Scientist: How does a small protein grip a site where strand backbone needs hydrogen bonds and oily side chains lie among charged ones? The target is desulfoferrodoxin from Eubacteriales: MKQTLTFFRCAHCGAILSELRRGARPLCCGEPMCALTPNAAVASLDRHLPYVEIGGDQLTCRVGIEPHEMTEAHFIEWICLETVKGYQWKRMQLGEDAVPQAEFKIADDLPVACYAYCNLHGLWRTSI

The starting minibinder has 64 residues: QRRRIYFNAKELKKMPEEQLKKLYEKLLEKAGGNEENRKAVEEFMEKLKSKKDDDDGNLVLVLN

Co-folded model of the target and the binder:
Amino acid sequence: MKQTLTFFRCAHCGAILSELRRGARPLCCGEPMCALTPNAAVASLDRHLPYVEIGGDQLTCRVGIEPHEMTEAHFIEWICLETVKGYQWKRMQLGEDAVPQAEFKIADDLPVACYAYCNLHGLWRTSI
Amino acid sequence: QRRRIYFNAKELKKMPEEQLKKLYEKLLEKAGGNEENRKAVEEFMEKLKSKKDDDDGNLVLVLN
Repeated sequence: MKQTLTFFRCAHCGAILSELRRGARPLCCGEPMCALTPNAAVASLDRHLPYVEIGGDQLTCRVGIEPHEMTEAHFIEWICLETVKGYQWKRMQLGEDAVPQAEFKIADDLPVACYAYCNLHGLWRTSI
Repeated sequence: QRRRIYFNAKELKKMPEEQLKKLYEKLLEKAGGNEENRKAVEEFMEKLKSKKDDDDGNLVLVLN
């Protein structure tokens, strides 16, 4: 049975996790964690929606047709590629990643979706 | 070498007209002077306009 990635966030400490195998709702800080709904926040779409370019075995996810800013107050924390066989997760580094994008190589696998997480505006998703 | 660019069509349709105009201009920049690619951008924008608002499918732009 194929599983789709679900991300949970703690409303108290901000921890984010995803399950390798689905189970009971995780707890953090004594409370059930909240499952993040992609594309739910009211925010500038031109800066938050990921788009995905594929050429050969290379996939590039870019966050925003107008690239999202990368400042300490407002940035893309990470980008995740979901595939049929798993996922690849990459942390964005302030000061080194001027624009929020990530490159992935795909072998013996198929892309399913890309996710991006904004520290202020939450989870964003584009299916492939 | 062919490039496939995937967009979230449902969310794109929610963009204000000004943002959609910027999207179009950026896609034309990616197409450059290649006439086949410029036609692909025009067709992509027409497909986006014709999609139903609650269609969850992606939309793909193919450039050579």

Colleague: Every structure and outcome here is computed, and none rests on a binding measurement. The binder's first strand pairs with the target strand carrying V52 and I54. Its first helix meets target N39 and L49, and its second runs past target D46, I65 and E66.

Scientist: The first round is F7Y+K14R. What is the effect on binding?

Colleague: Very unfavourable: predicted binding suffers greatly, so the start remains the running best. On the first strand, binder Y7 rests against target Y51 as F7 does. On the first helix, R14 only grazes target L45, like the lysine. Binder N58 also loses its hydrogen bond to the backbone of target S127. The added hydroxyl may be awkward to bury, but these contacts do not clearly explain so large a loss.

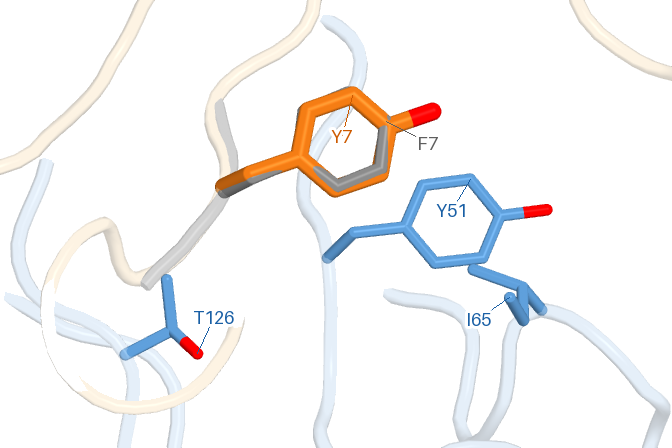
F7Y near target Y51, I65 and T126, with the old side chain gray, the new one orange and target residues blue. Dashes in these pictures mark polar contacts in a single prediction; the text counts only contacts that most of the models share.

Scientist: Does R4F+N58P bind less or more avidly than the running best?

Colleague: More avidly, by prediction, and both swaps carry forward. Binder position 4, on the first strand, keeps its backbone hydrogen bond with target I54. On the second strand, N58 bonds to the backbone of target S127, whereas P58 lies against target I128. Proline's nonpolar ring plausibly suits that isoleucine, and phenylalanine is comfortable in strands, but neither swap can claim the gain alone.

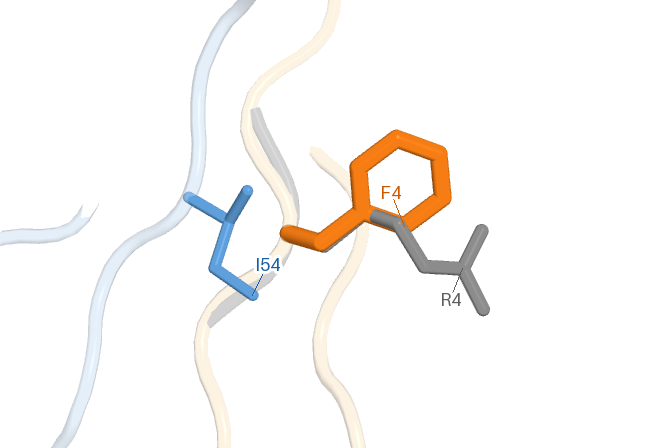
R4F beside target I54.

Scientist: What is F4Y+Y6Q likely to do?

Colleague: It is expected to diminish binding sharply. Both strand positions keep their backbone bonds, and binder Y4 adds contact with target I54. However, the ring of Y6 covers target I54 and I128, while Q6 leans on target V52 instead. Binder N8 also loses its bond to the backbone of target R125. A polar amide may be poor cover for those isoleucines, though the other swap could contribute.

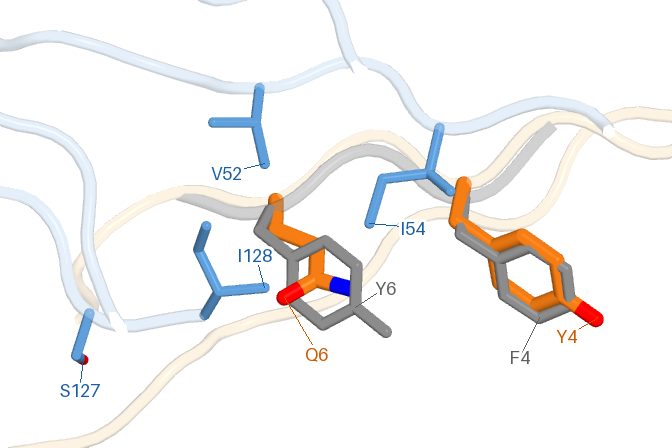
Y6Q and F4Y with target V52, I54, S127 and I128.

Scientist: Does I5R+Y6T outperform the running best?

Colleague: No, it is predicted to underperform badly. In the running best, binder I5 sits against target E53, and Y6 against target I54 and I128. The variant cannot be placed reliably on the target, so its contacts are unknown. Introducing a flexible cation and removing a large ring at adjacent positions may unsettle the strand that pairs with the target.

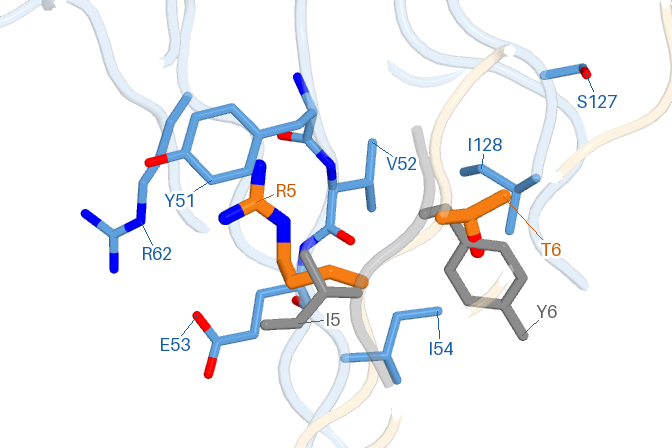
Y6T and I5R laid onto the earlier design's pose, near target Y51, V52, E53, I54 and I128.

Scientist: Imagine the running best with only F4A+D56L. How would its affinity compare?

Colleague: Its predicted affinity is lower. Binder A4 preserves the backbone bond with target I54. In a binder loop, D56 just brushes target S127, and L56 finds no lasting partner. Alanine favours strands less than phenylalanine does, and the leucine may be left exposed to water, but the contacts alone reveal little about the cause.

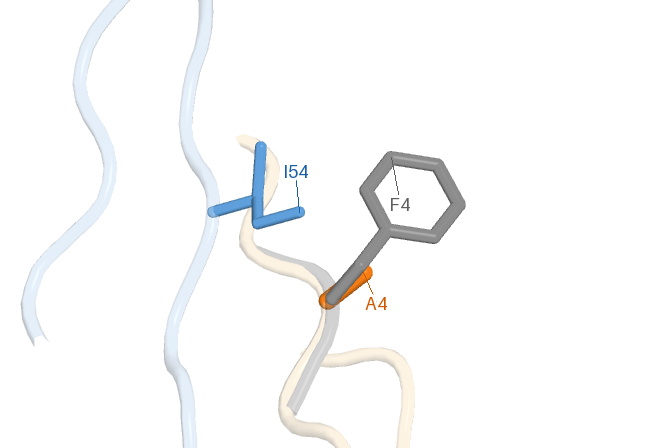
F4A next to target I54.

Scientist: How would you characterise K22H?

Colleague: Neutral: modelled binding is essentially unaltered, and the swap is not kept. On the second helix, binder K22 hardly reaches target E66, while H22 forms a hydrogen bond to it. A polar bond at the surface competes with water, which may be why it brings no clear gain.

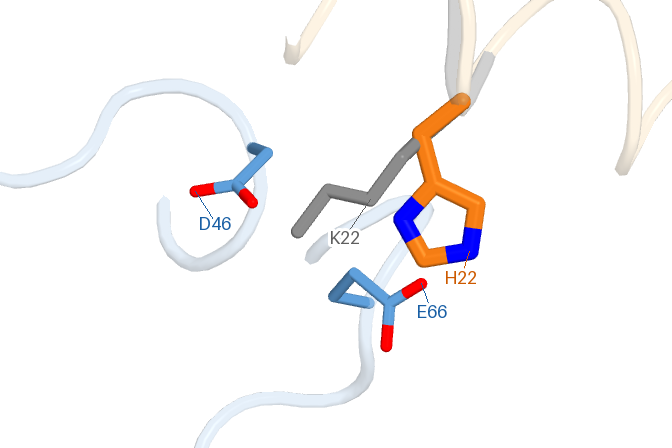
K22H with target D46 and E66.

Scientist: Does E11Q bind less or more avidly?

Colleague: About equally avidly in the prediction, so E11 stays. On the binder's first helix, either side chain lies against target N39 and L49, and elsewhere binder P58 picks up contact with target S127. Glutamine keeps glutamate's shape without its charge, suggesting that the charge itself matters little here.

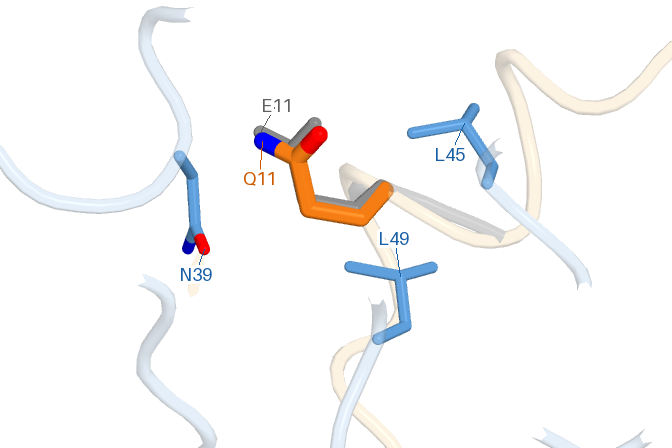
E11Q among target N39, L45 and L49.

Scientist: What is N8L+K22Y likely to do to binding?

Colleague: Little or nothing, the prediction says, and neither swap is retained. On the first strand, binder L8 still touches target T126 but lacks the asparagine's hydrogen bond to the backbone of target R125. Y22 reaches well beyond the lysine's glancing contact to lie on target I65 and E66, while binder K26 loses its salt bridge to E66. Added packing, including binder L12 on target L49, may offset the lost polar bonds.

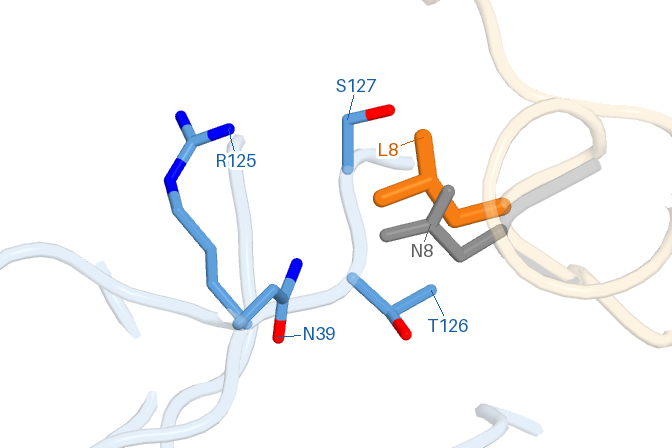
N8L near target N39, R125, T126 and S127.

Scientist: Does I5Y+N8D outperform the running best?

Colleague: No, they are predicted to perform alike, so the running best stands. Binder Y5 keeps the isoleucine's contact with target E53 and extends to target Y51. D8 stays against target T126 but drops the bond to the backbone of R125, consistent with losing the amide donor. Either both swaps are tolerated or their effects cancel.

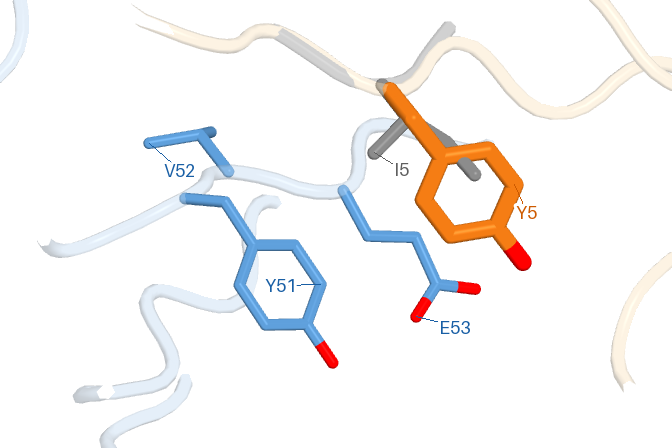
I5Y alongside target Y51, V52 and E53.

Scientist: How would affinity compare with Y6L+F7L?

Colleague: Computed affinity is lower than that of the running best. Binder L6 retains the backbone bond with target V52 and the contacts with I54 and I128, and adds packing against V52. L7 still meets target Y51, to which binder K30 gains a hydrogen bond. Those contacts do not account for the drop. Perhaps broad, flat rings fit this surface better than leucines touching the same partners.

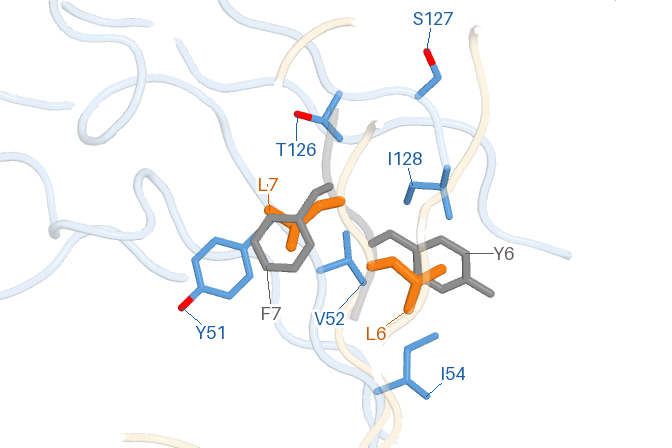
Y6L and F7L with target Y51, V52, I54 and I128.

Scientist: What is the effect of E11A+Q19F?

Colleague: Strongly unfavourable for predicted binding. Shortening binder E11 to alanine keeps contact with target L49 but gives up N39. On the second helix, Q19 hydrogen-bonds to the backbone of target D46, whereas F19 can only rest against D46 and I65. The salt bridge from binder K26 to target E66 disappears too. Both the shorter reach and the unpartnered backbone group could be costly.

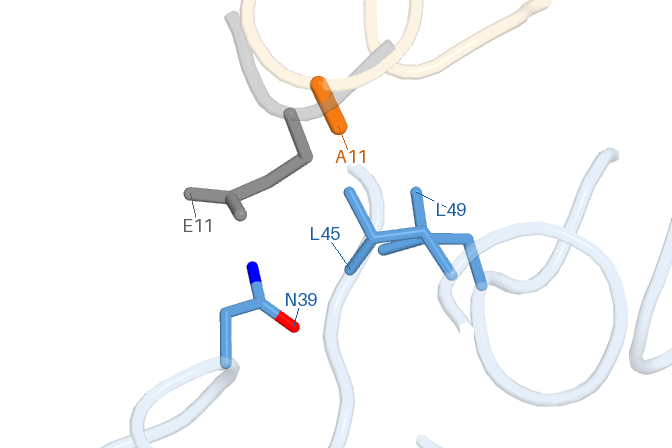
E11A near target N39, L45 and L49.

Scientist: Is I5K+K22H a less or more avid binder?

Colleague: Far less avid, as modelled. Binder K5 keeps the isoleucine's contact with target E53 and adds a salt bridge, while H22 again bonds to target E66. Since K22H alone is neutral, suspicion falls on I5K. Lysine may support the strand less well, or pay more for shedding water than the bridge returns. An attractive charge pair does not guarantee a gain.

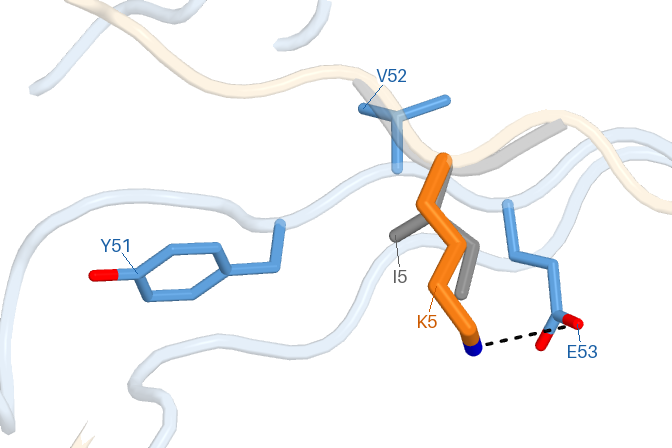
I5K beside target Y51, V52 and E53.

Scientist: What would Y6H+K26W probably do?

Colleague: It is expected to diminish binding. Binder H6 keeps the backbone bond with target V52 and still touches I54 and I128, though with a smaller, more polar ring. On the second helix, W26 keeps the lysine's contact with target I65 and reaches Y51, but forfeits the salt bridge to E66. Poorer cover for the isoleucines or the missing charge pair could be responsible.

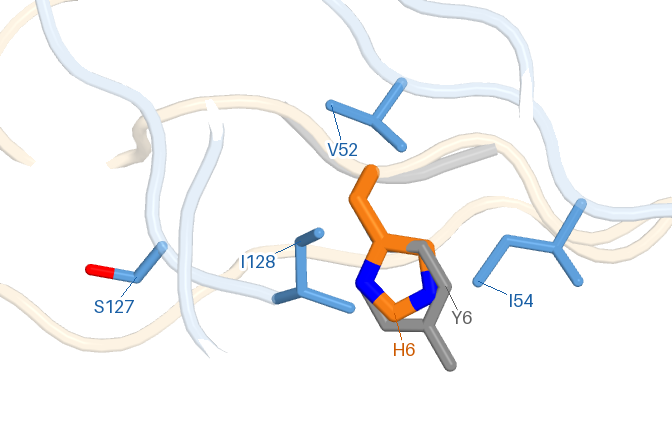
Y6H with target V52, I54, S127 and I128.

Scientist: Does R3Y+F7T outperform the running best?

Colleague: No, it falls far short in predicted binding. On the first strand, binder R3 forms a salt bridge with target E53, whereas Y3 lies against target G55. F7 sits on target Y51, but the short T7 only skims Y51 and T126. A charge pair and an aromatic contact vanish together, so their shares of the loss cannot be separated.

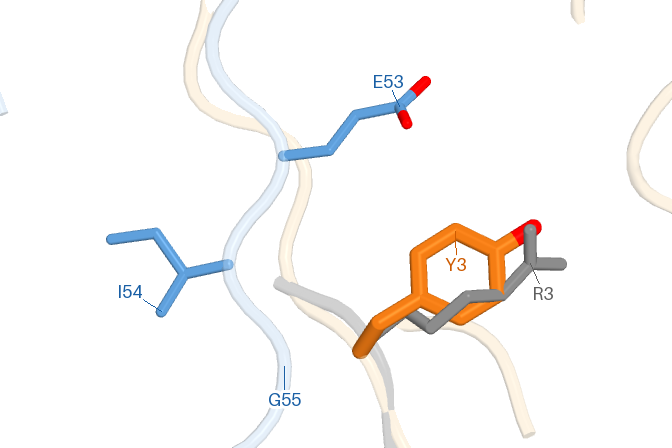
R3Y near target E53, I54 and G55.

Scientist: Suppose the only difference is E11L. How does affinity compare?

Colleague: Predicted affinity is higher, and this becomes the running best. Binder L11 keeps the contacts with target N39 and L49 and also reaches W124. Binder F7 and L12 now meet target L49, and P58 meets target S127, although N8 loses its bond to the backbone of target R125. Because merely removing the charge with glutamine is neutral, the benefit probably comes from fitting a branched, oily side chain against leucine and tryptophan.

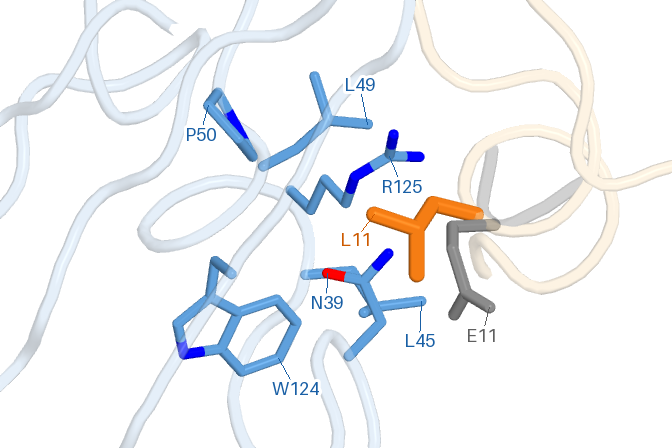
E11L among target N39, L45, L49 and W124.

Scientist: How would you characterise I5L+M15A on that background?

Colleague: Unfavourable: computed binding suffers, and neither swap is kept. Binder L5 touches target E53 as isoleucine does. In the loop between the first two helices, M15 spans target L45, D46 and I65, while A15 scarcely reaches L45. Binder N8 regains its bond to target R125, but the binder loses F7's contact with L49, L11's with W124 and K26's salt bridge to E66. Methionine may help seat this whole region, although I5L could share the blame.

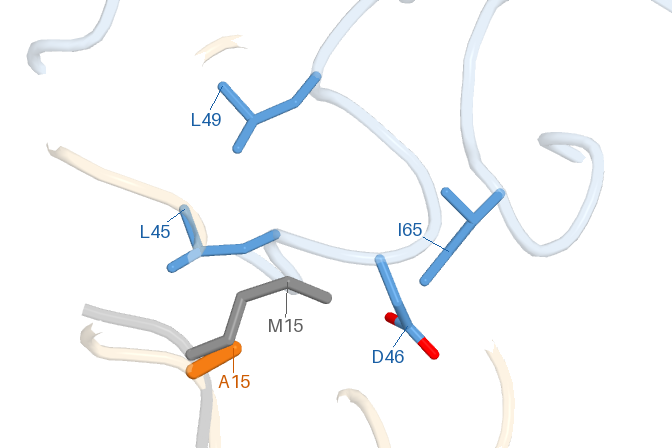
M15A with target L45, D46, L49 and I65.

Scientist: Which design comes out best overall?

Colleague: The one carrying R4F+E11L+N58P, which has a confidently modelled interface and is predicted to bind better than the start: QRRFIYFNAKLLKKMPEEQLKKLYEKLLEKAGGNEENRKAVEEFMEKLKSKKDDDDGPLVLVLN

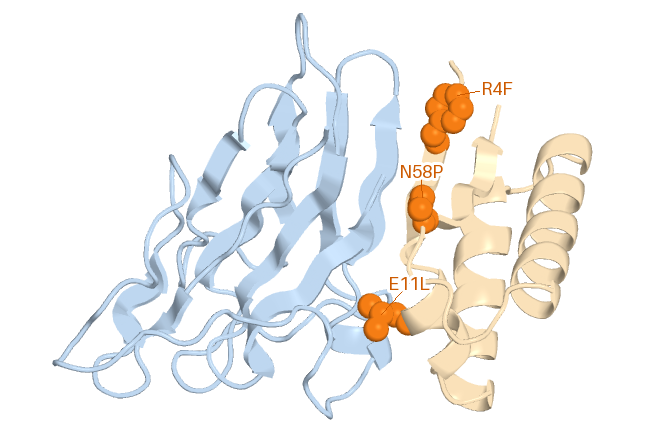
The whole final complex, with the target pale blue, the binder pale orange and side chains that differ from the start as orange spheres.

Scientist: So what does this target want from a binder?

Colleague: The predictions favour a strand whose positions 4 and 6 pair with the backbone of target I54 and V52, with binder Y6 covering target I54 and I128 and F7 against target Y51 and L49. They favour leucine at binder position 11, facing target L49 and W124, which is the gain most clearly tied to one swap. F4 and P58 are favoured as a pair.

Around that core, the preferred design keeps the long, nonpolar M15 across target L45, D46 and I65, the amide of Q19 on the backbone of target D46, and the cations R3 and K26 opposite target E53 and E66. Binder positions 8 and 22 appear more forgiving.

The predictions argue against a positive charge at binder position 5, even with target E53 beside it. They also discourage replacing the rings at 6 and 7 or trimming 11 and 15 to alanine, though that evidence comes from paired swaps. Overall, they favour preserving the strand pairing and fitting nonpolar side chains to the target's oily patches over adding new polar bonds.